# Designing a minibinder against ribosomal RNA large subunit methyltransferase H

The target is bacterial ribosomal RNA large subunit methyltransferase H.

Target sequence: MKFKIVTIGKIKESFISEGIQEYHSRINRYTRLDLFLIKEERMAKGVSEALILQKEGKRILEKVPHDGLWVALERQGQEMSSREHFDFLNNQVELGWKKIYYLIGGPLGLSPEVLNHSDRQLSLSRMTLTHEMSALFLMEQLYRYLNYTAGEKYHK

Starting minibinder: QSARASRKALIAVVDQVMAEEDVKLKSRKIQALNALFRSGRLTEAAVAAALQQLDDDAEAERRRQ

The predicted pose of the binder on its target:
Amino acid sequence: MKFKIVTIGKIKESFISEGIQEYHSRINRYTRLDLFLIKEERMAKGVSEALILQKEGKRILEKVPHDGLWVALERQGQEMSSREHFDFLNNQVELGWKKIYYLIGGPLGLSPEVLNHSDRQLSLSRMTLTHEMSALFLMEQLYRYLNYTAGEKYHK
Amino acid sequence: QSARASRKALIAVVDQVMAEEDVKLKSRKIQALNALFRSGRLTEAAVAAALQQLDDDAEAERRRQ
Repeated sequence: MKFKIVTIGKIKESFISEGIQEYHSRINRYTRLDLFLIKEERMAKGVSEALILQKEGKRILEKVPHDGLWVALERQGQEMSSREHFDFLNNQVELGWKKIYYLIGGPLGLSPEVLNHSDRQLSLSRMTLTHEMSALFLMEQLYRYLNYTAGEKYHK
Repeated sequence: QSARASRKALIAVVDQVMAEEDVKLKSRKIQALNALFRSGRLTEAAVAAALQQLDDDAEAERRRQ
């Protein structure tokens, strides 16, 4: 299983970028993880939030491949324990999925079109998170999954 | 060095928060870290205080049930 994290916006804080790099290094011991940055749409005078979401959503739909499972991070999505998330991932592996795209929106979230195209909606919190913190928390969960899976095989 | 120590502290806190098995409490801990990050107050002391308060609140809620 290959993991791809797609974010709207840059990882600006060097402190957070270092944490992301640490988890990326740990994950790469087991599998490839890629982090893709999609340019955010700037708020301009007279431009509605709906138009910003539409433009950002169009970029996601155009740039993110359709050859894998799409998991949107959405505050109204399913909240999962670590065990529930691990069971979800194992089930997708058993179903034959080779790639998972985790989608993290900008400050306005993800467009309805992106959400409707997504195979699952996952919630890390019912309140809005920055894309930087979302990426960081998600990467810890993916590392924990891979480490748990490797430990399970070793002890069996 | 201090940068290496700061990264190690961040990793430890993220690991601690995401290890929480209570989904609702984990969500609140995630939000607390996010709020501290946004305010520029993501320090070991502020994190420890916030997580302790959330654990205390969750314990008080359980006693009322």

Nothing here has been measured: every structure and outcome is a computer prediction.

## Round 1: R7L, D15I and I30V

The prediction for R7L, D15I and I30V is strongly unfavorable compared with the starting design, our first reference. In that design, binder R7 rests against target E18, D15 sits near target E140 and R144, and I30 nestles among target L124, L129 and F137. The variant cannot be placed reliably on the target. Shortening I30 may loosen a hydrophobic cluster, but any of the three substitutions could be responsible.

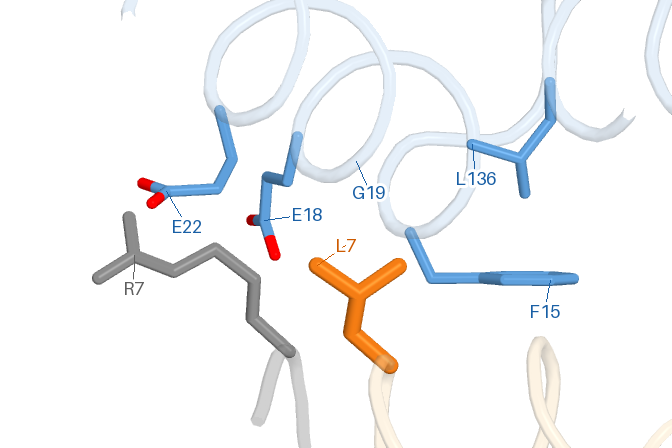
R7L beside target F15, E18, G19 and E22, with the old side chain in gray, the new one in orange and target residues in blue. Only one of the repeated predictions is pictured each time, with dashes for its possible hydrogen bonds; some don't hold up in repeat predictions, and the text doesn't count them.

## Round 2: A5I

Next comes A5I, and the result is a tighter predicted binder than the reference. Binder A5, in a loop, has no lasting contact with the target, whereas isoleucine reaches target F15. Covering that aromatic ring with a larger hydrophobic side chain probably explains the gain.

Binder R4 also picks up contact with target F15 and a salt bridge to target E13, while binder K26 loses its hydrogen bond to the backbone of target M80. The A5I design becomes the reference.

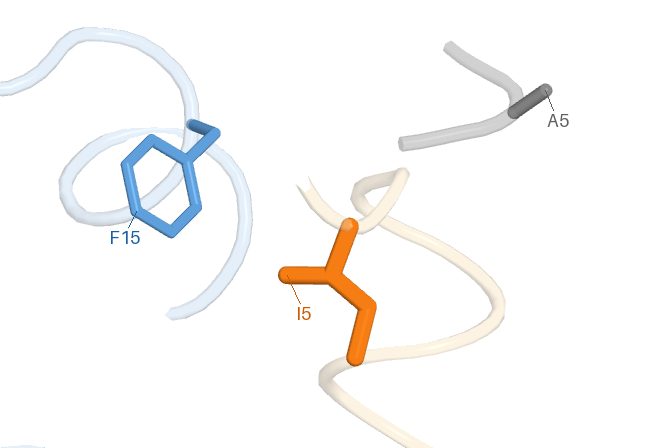
A5I beside target F15, with the old binder overlaid on the new pose.

## Round 3: I11Y and M18R

The modelled effect of I11Y and M18R on binding is strongly negative. Both positions lie in helix 1, where I11 fits against target G19, E22 and Y23, and M18 lies along target F137, E140 and Q141. No dependable complex emerges. Tyrosine may be too bulky for the first site, or arginine may bury a charge beside target F137.

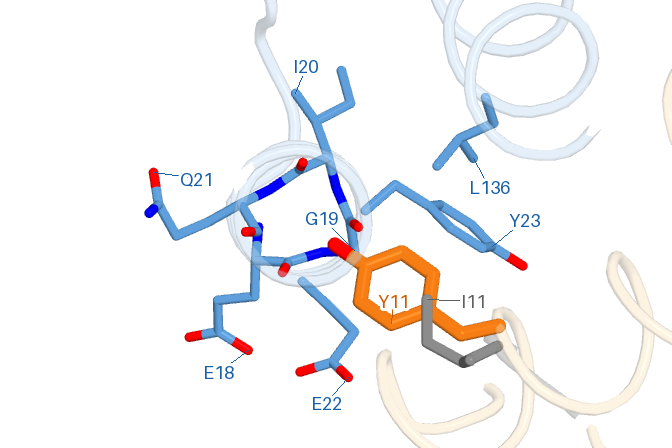
I11Y overlaid on the reference pose, near target G19, E22 and Y23.

## Round 4: D15P, K26G and F37D

Summed up briefly, the forecast for D15P, K26G and F37D is much worse. The binder no longer finds a convincing position, and each substitution is suspect. Proline and glycine tend to destabilize helices, and removing D15 sacrifices a salt bridge to target R26. In helix 2, F37D puts a negative charge where a ring covered target F15, I16 and M133, close to the acidic target E132.

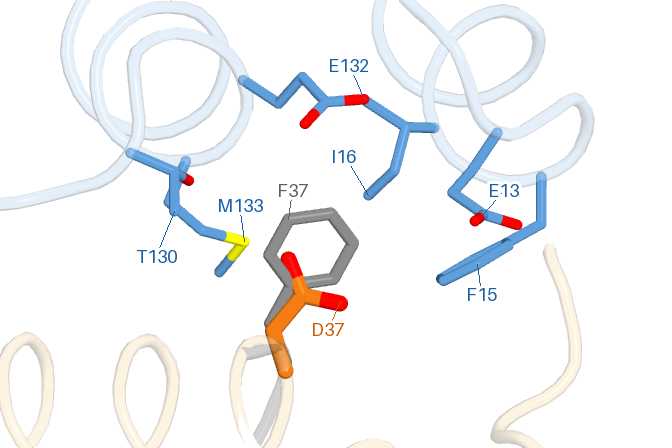
F37D overlaid on the reference pose, near target F15, I16, E132 and M133.

## Round 5: V23A

The V23A variant should bind far less tightly than the reference. Binder V23, in helix 2, leans only on target S81, yet trimming it to alanine leaves the binding mode uncertain. That modest contact does not readily explain so large a loss.

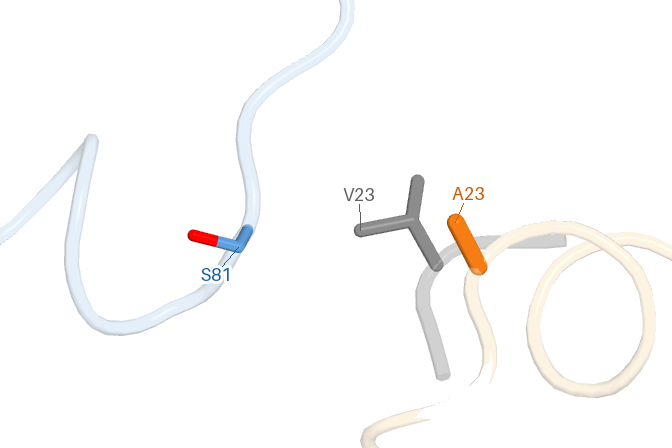
V23A beside target S81.

## Round 6: I11Q, V14R and F37H

The computed verdict on I11Q, V14R and F37H is very unfavorable. All three replace hydrophobic interface residues with more polar ones, and no reliable pose results. Binder V14 normally sits among target Y23, F137 and E140, where a long, charged arginine may struggle to fit, though its share of the damage is unknown.

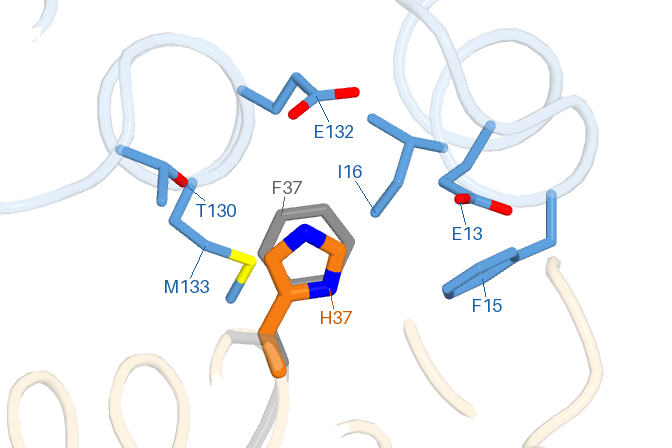
F37H overlaid on the reference pose, near target F15, I16 and M133.

## Round 7: R4Y, M18E and S27L

Here the test is R4Y, M18E and S27L, which yields a much looser predicted binder. Its placement is unresolved, so the clues come from the reference. R4Y removes the salt bridge to target E13, and S27L enlarges a residue that only grazes the target's loops. M18E brings a carboxylate next to target F137 and E140, plausibly trading hydrophobic contact for repulsion.

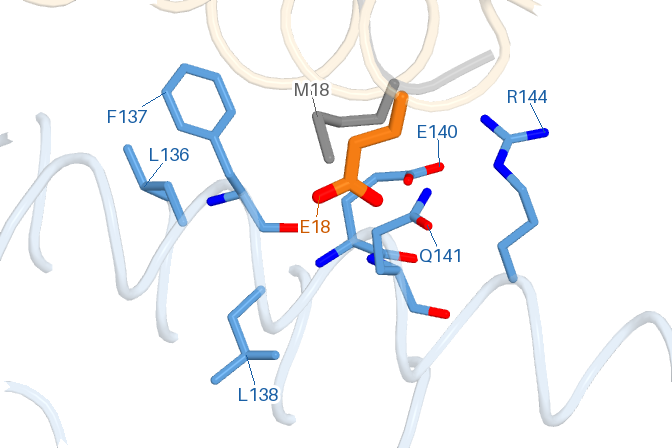
M18E overlaid on the reference pose, near target F137, E140 and Q141.

## Round 8: D15Y

The expected effect of D15Y on binding is sharply negative. Although binder D15 sits close to the like charge of target E140, it also hydrogen-bonds to target Y23 and pairs with target R26. Tyrosine gives no trustworthy complex. It would relieve the repulsion, but its large ring may fit poorly among these polar neighbors.

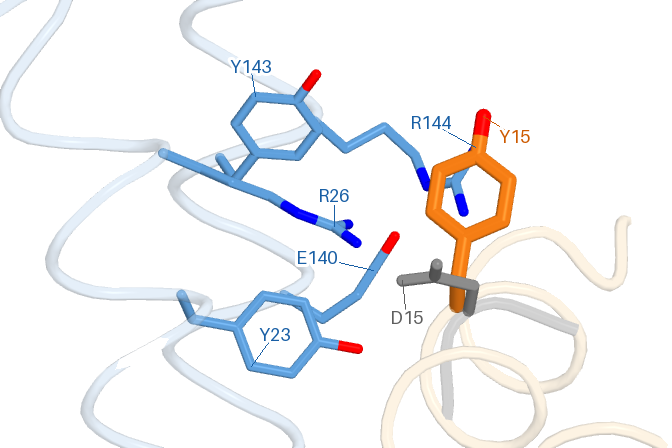
D15Y overlaid on the reference pose, near target Y23, R26, E140 and R144.

## Round 9: D15N and V23R

In short, D15N with V23R is predicted to be far worse. Asparagine keeps the shape of binder D15 but cannot form its salt bridge to target R26, while arginine replaces the compact valine beside target S81. The variant has no well-defined pose. Since position 23 has already proved sensitive, the loss cannot be pinned on D15N.

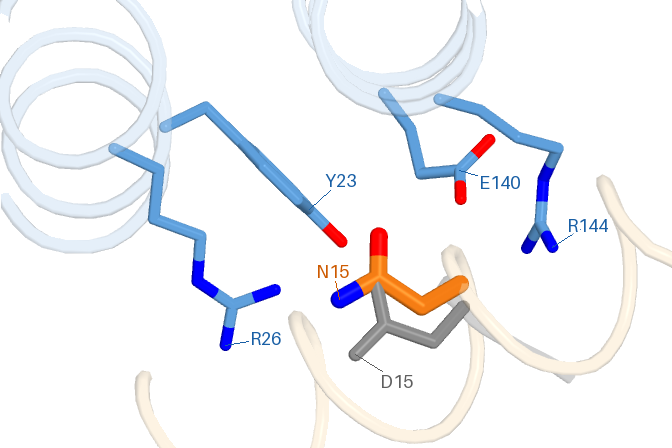
D15N overlaid on the reference pose, near target Y23, R26, E140 and R144.

## Round 10: V14E, N34Y and F37W

The V14E, N34Y and F37W variant is expected to hold the target much less tightly than the reference. It does not settle into a clear position. V14E would put an acid beside target E140, and N34Y removes a small amide that hydrogen-bonds to the backbone of target T128 and T130. With two such plausible problems, we learn little about tryptophan at position 37.

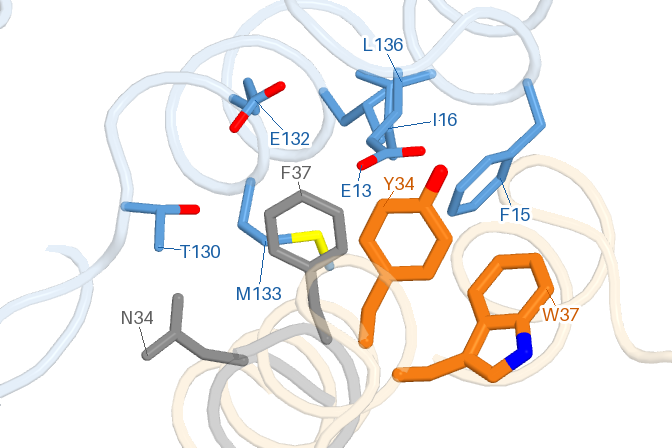
F37W and N34Y overlaid on the reference pose, near target F15, I16, T130 and M133.

## Round 11: D15H and F37Y

The prediction for D15H and F37Y is favorable. Binder H15 gives up aspartate's links to target Y23 and R26, but hydrogen-bonds to target E140, formerly a like-charged neighbor. Binder Y37 keeps a ring against target F15, I16 and M133 and adds a hydrogen bond to target E132. Both thus appear to suit a nearby acid, though neither is tested alone.

Elsewhere, binder K26 regains its bond to target M80, R4 loses its salt bridge, and N34 loses one hydrogen bond to target T130. Both substitutions join A5I in the reference.

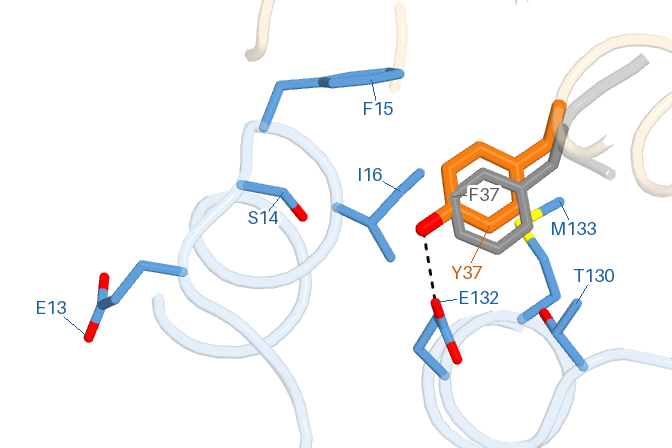
F37Y among target F15, I16, T130, E132 and M133.

## Round 12: K26A

With K26A under evaluation, the result is a far looser modelled binder. Alanine cannot make the lysine's hydrogen bond to the backbone of target M80, and the complex becomes uncertain. That bond may help secure helix 2, but round 2 improved while losing it, so the long side chain probably contributes something more.

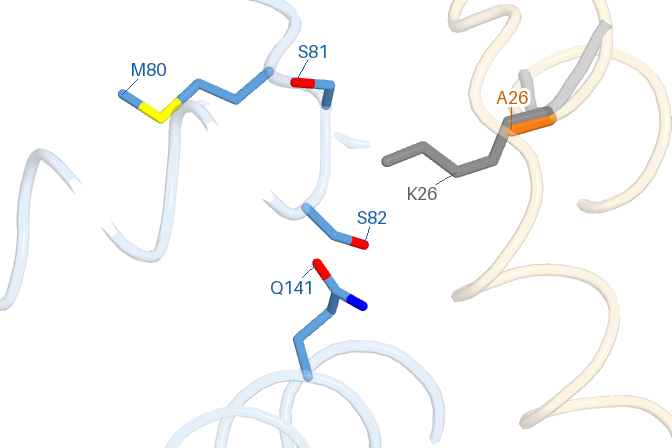
K26A overlaid on the reference pose, near target M80, S81, S82 and Q141.

## Round 13: H15K and Y37M

The computed effect of H15K and Y37M on binding is negative. Binder K15 touches target E140 but, despite its opposite charge, does not reproduce histidine's hydrogen bond. M37 keeps contact with target T130 and M133 while losing target F15, I16 and E132, suggesting that a ring covers this patch better. The backbones of binder I11 and M18 also lose hydrogen bonds to target Y23 and Q141.

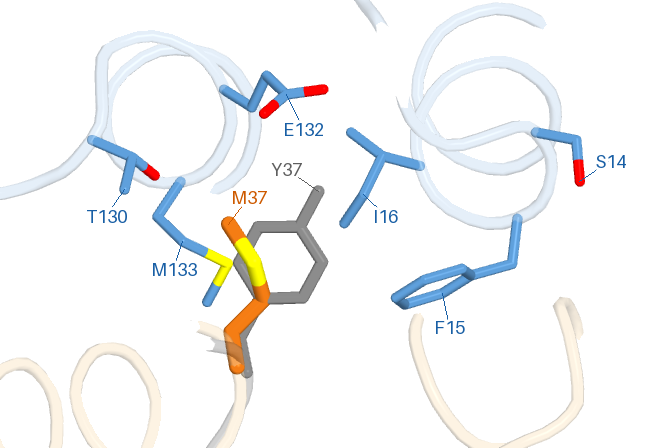
Y37M among target F15, I16, T130, E132 and M133.

## Round 14: V23I

If I had to sum up the prediction for V23I, it would be much worse. Valine contacts target E79 and S81, whereas isoleucine ends up against target M127. Distant contacts vanish too, including binder V14 with target Y23 and binder Y37 with target F15, suggesting that the whole binder shifts. With alanine also faring badly, this position seems to need valine's particular size.

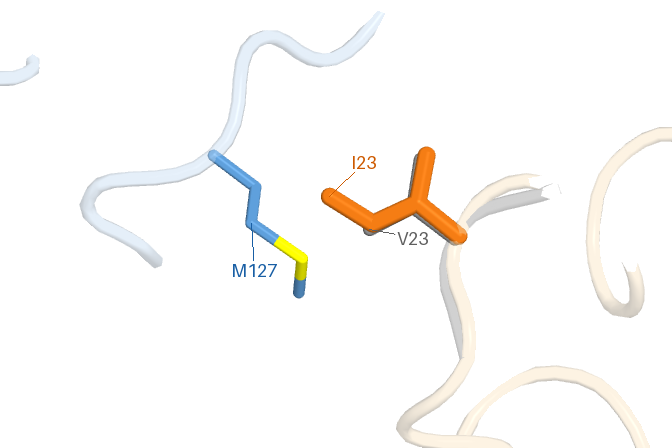
V23I beside target M127, with the old binder overlaid on the new pose.

## Round 15: R4V and M18L

The R4V and M18L variant is predicted to bind less tightly than the reference. Binder V4 still touches target F15, and L18 still lies against target F137, E140 and Q141. However, the backbone at position 18 trades hydrogen bonds to target S82 and Q141 for one to target R144, and binder I11 and K26 lose theirs. Despite some gains at binder H15 and N34, branched leucine may seat the helix less well than flexible methionine.

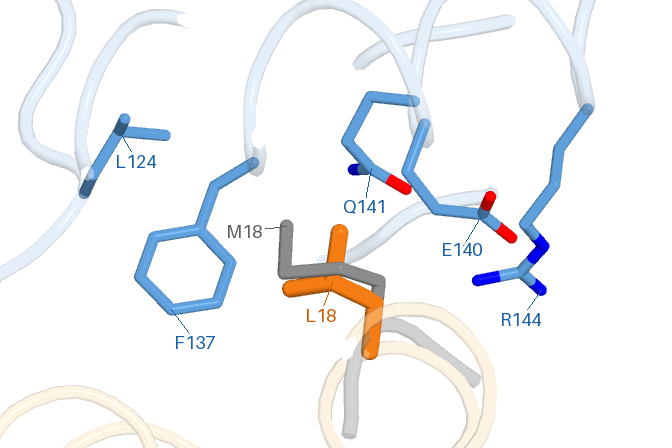
M18L among target F137, E140, Q141 and R144.

## Round 16: V17L

The modelled verdict on V17L is heavily unfavorable. Binder V17, in helix 1, only brushes target F137, but leucine contacts target F15, in another part of the site. Meanwhile, binder V14 loses contact with target Y23, and Y37 with target E132. The extra bulk seems to reposition the binder.

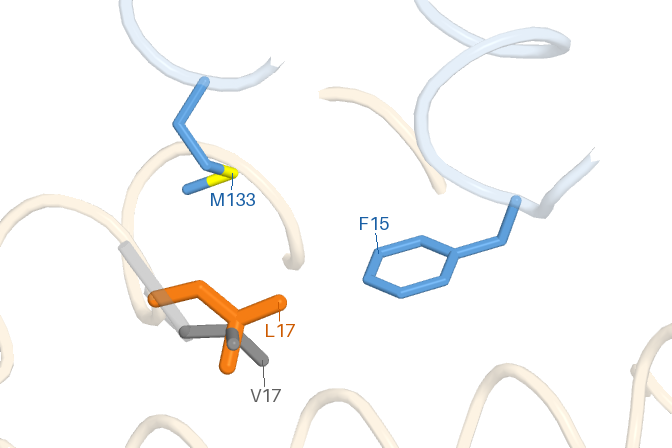
V17L near target F15 and M133, with the old binder overlaid on the new pose.

## Round 17: R4L, R38E and D57E

Now R4L, R38E and D57E are tested, and they give a tighter predicted binder. Binder L4 makes less contact with target F15 than arginine did, E38 rests on target T130 as R38 did, and position 57, in helix 3, has no persistent target contact either way.

Binder N34 gains a hydrogen bond to target T130 and contact with target M133, and V23 reaches target M80, although Y37 lets go of target E132. A subtle reseating may be responsible, but the contacts do not single out a cause. All three substitutions enter the reference.

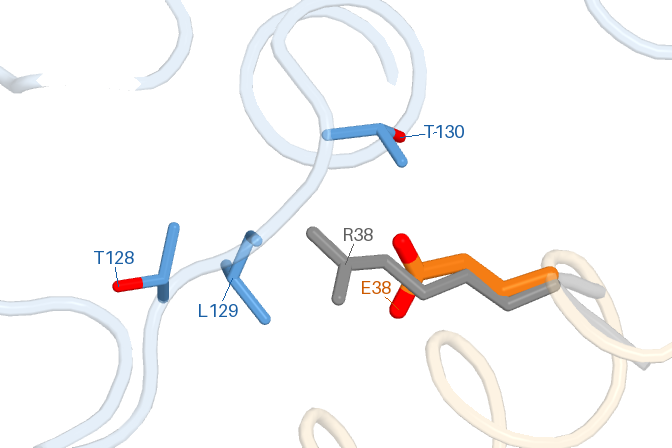
R38E beside target T128, L129 and T130.

## Round 18: I11M and Y37W

The predicted effect of I11M and Y37W on binding is about neutral. Binder M11 preserves isoleucine's contacts with target G19, E22 and Y23. W37 still covers target F15, I16 and M133, exchanging contact with target T130 for a hydrogen bond to target E132. Binder R7 gains contact with target G19, while V14 loses target Y23. These trades appear to balance, and the reference stays.

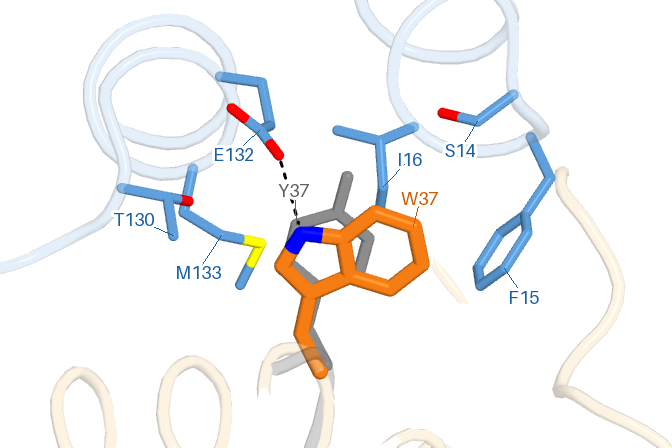
Y37W among target F15, I16, T130, E132 and M133.

## The final design

The best design is the one from round 17, carrying R4L, A5I, D15H, F37Y, R38E and D57E. It is predicted to bind far better than the start, with a confidently modelled interface.

Final sequence: QSALISRKALIAVVHQVMAEEDVKLKSRKIQALNALYESGRLTEAAVAAALQQLDDEAEAERRRQ

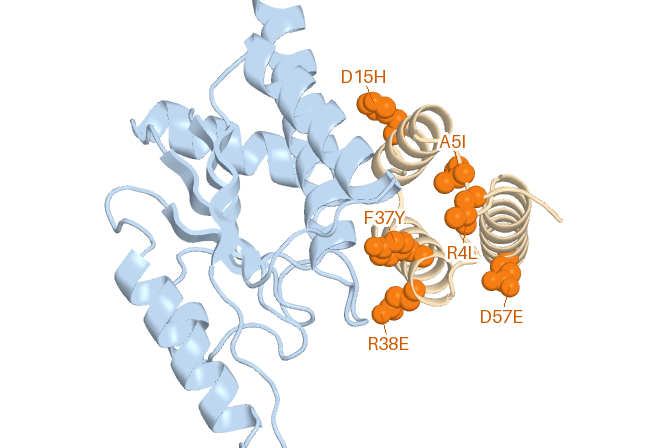
The final complex, with the target in pale blue, the binder in pale orange and side chains that differ from the start as orange spheres.

## What this target wants from a binder

The predictions favor hydrophobic coverage of two target patches. Around target F15 and I16, that comes from binder I5, L10, L42 and a large aromatic ring at position 37, with I5 the only improvement shown in isolation. Around target F137, it comes from binder V14, M18, I30 and L33, while isoleucine or methionine at position 11 covers nearby target Y23.

At the polar edges, the predictions favor well-placed hydrogen bonds: binder H15 to target E140, K26 to the backbone of target M80, and N34 to target T130.

They also favor keeping valine at binder positions 17 and 23, where a single extra carbon is costly, and avoiding alanine at 23 or 26 and tyrosine at 15. Charges at binder positions 14, 18 and 37 and helix-breaking residues look unfavorable too, although that evidence comes only from combined substitutions.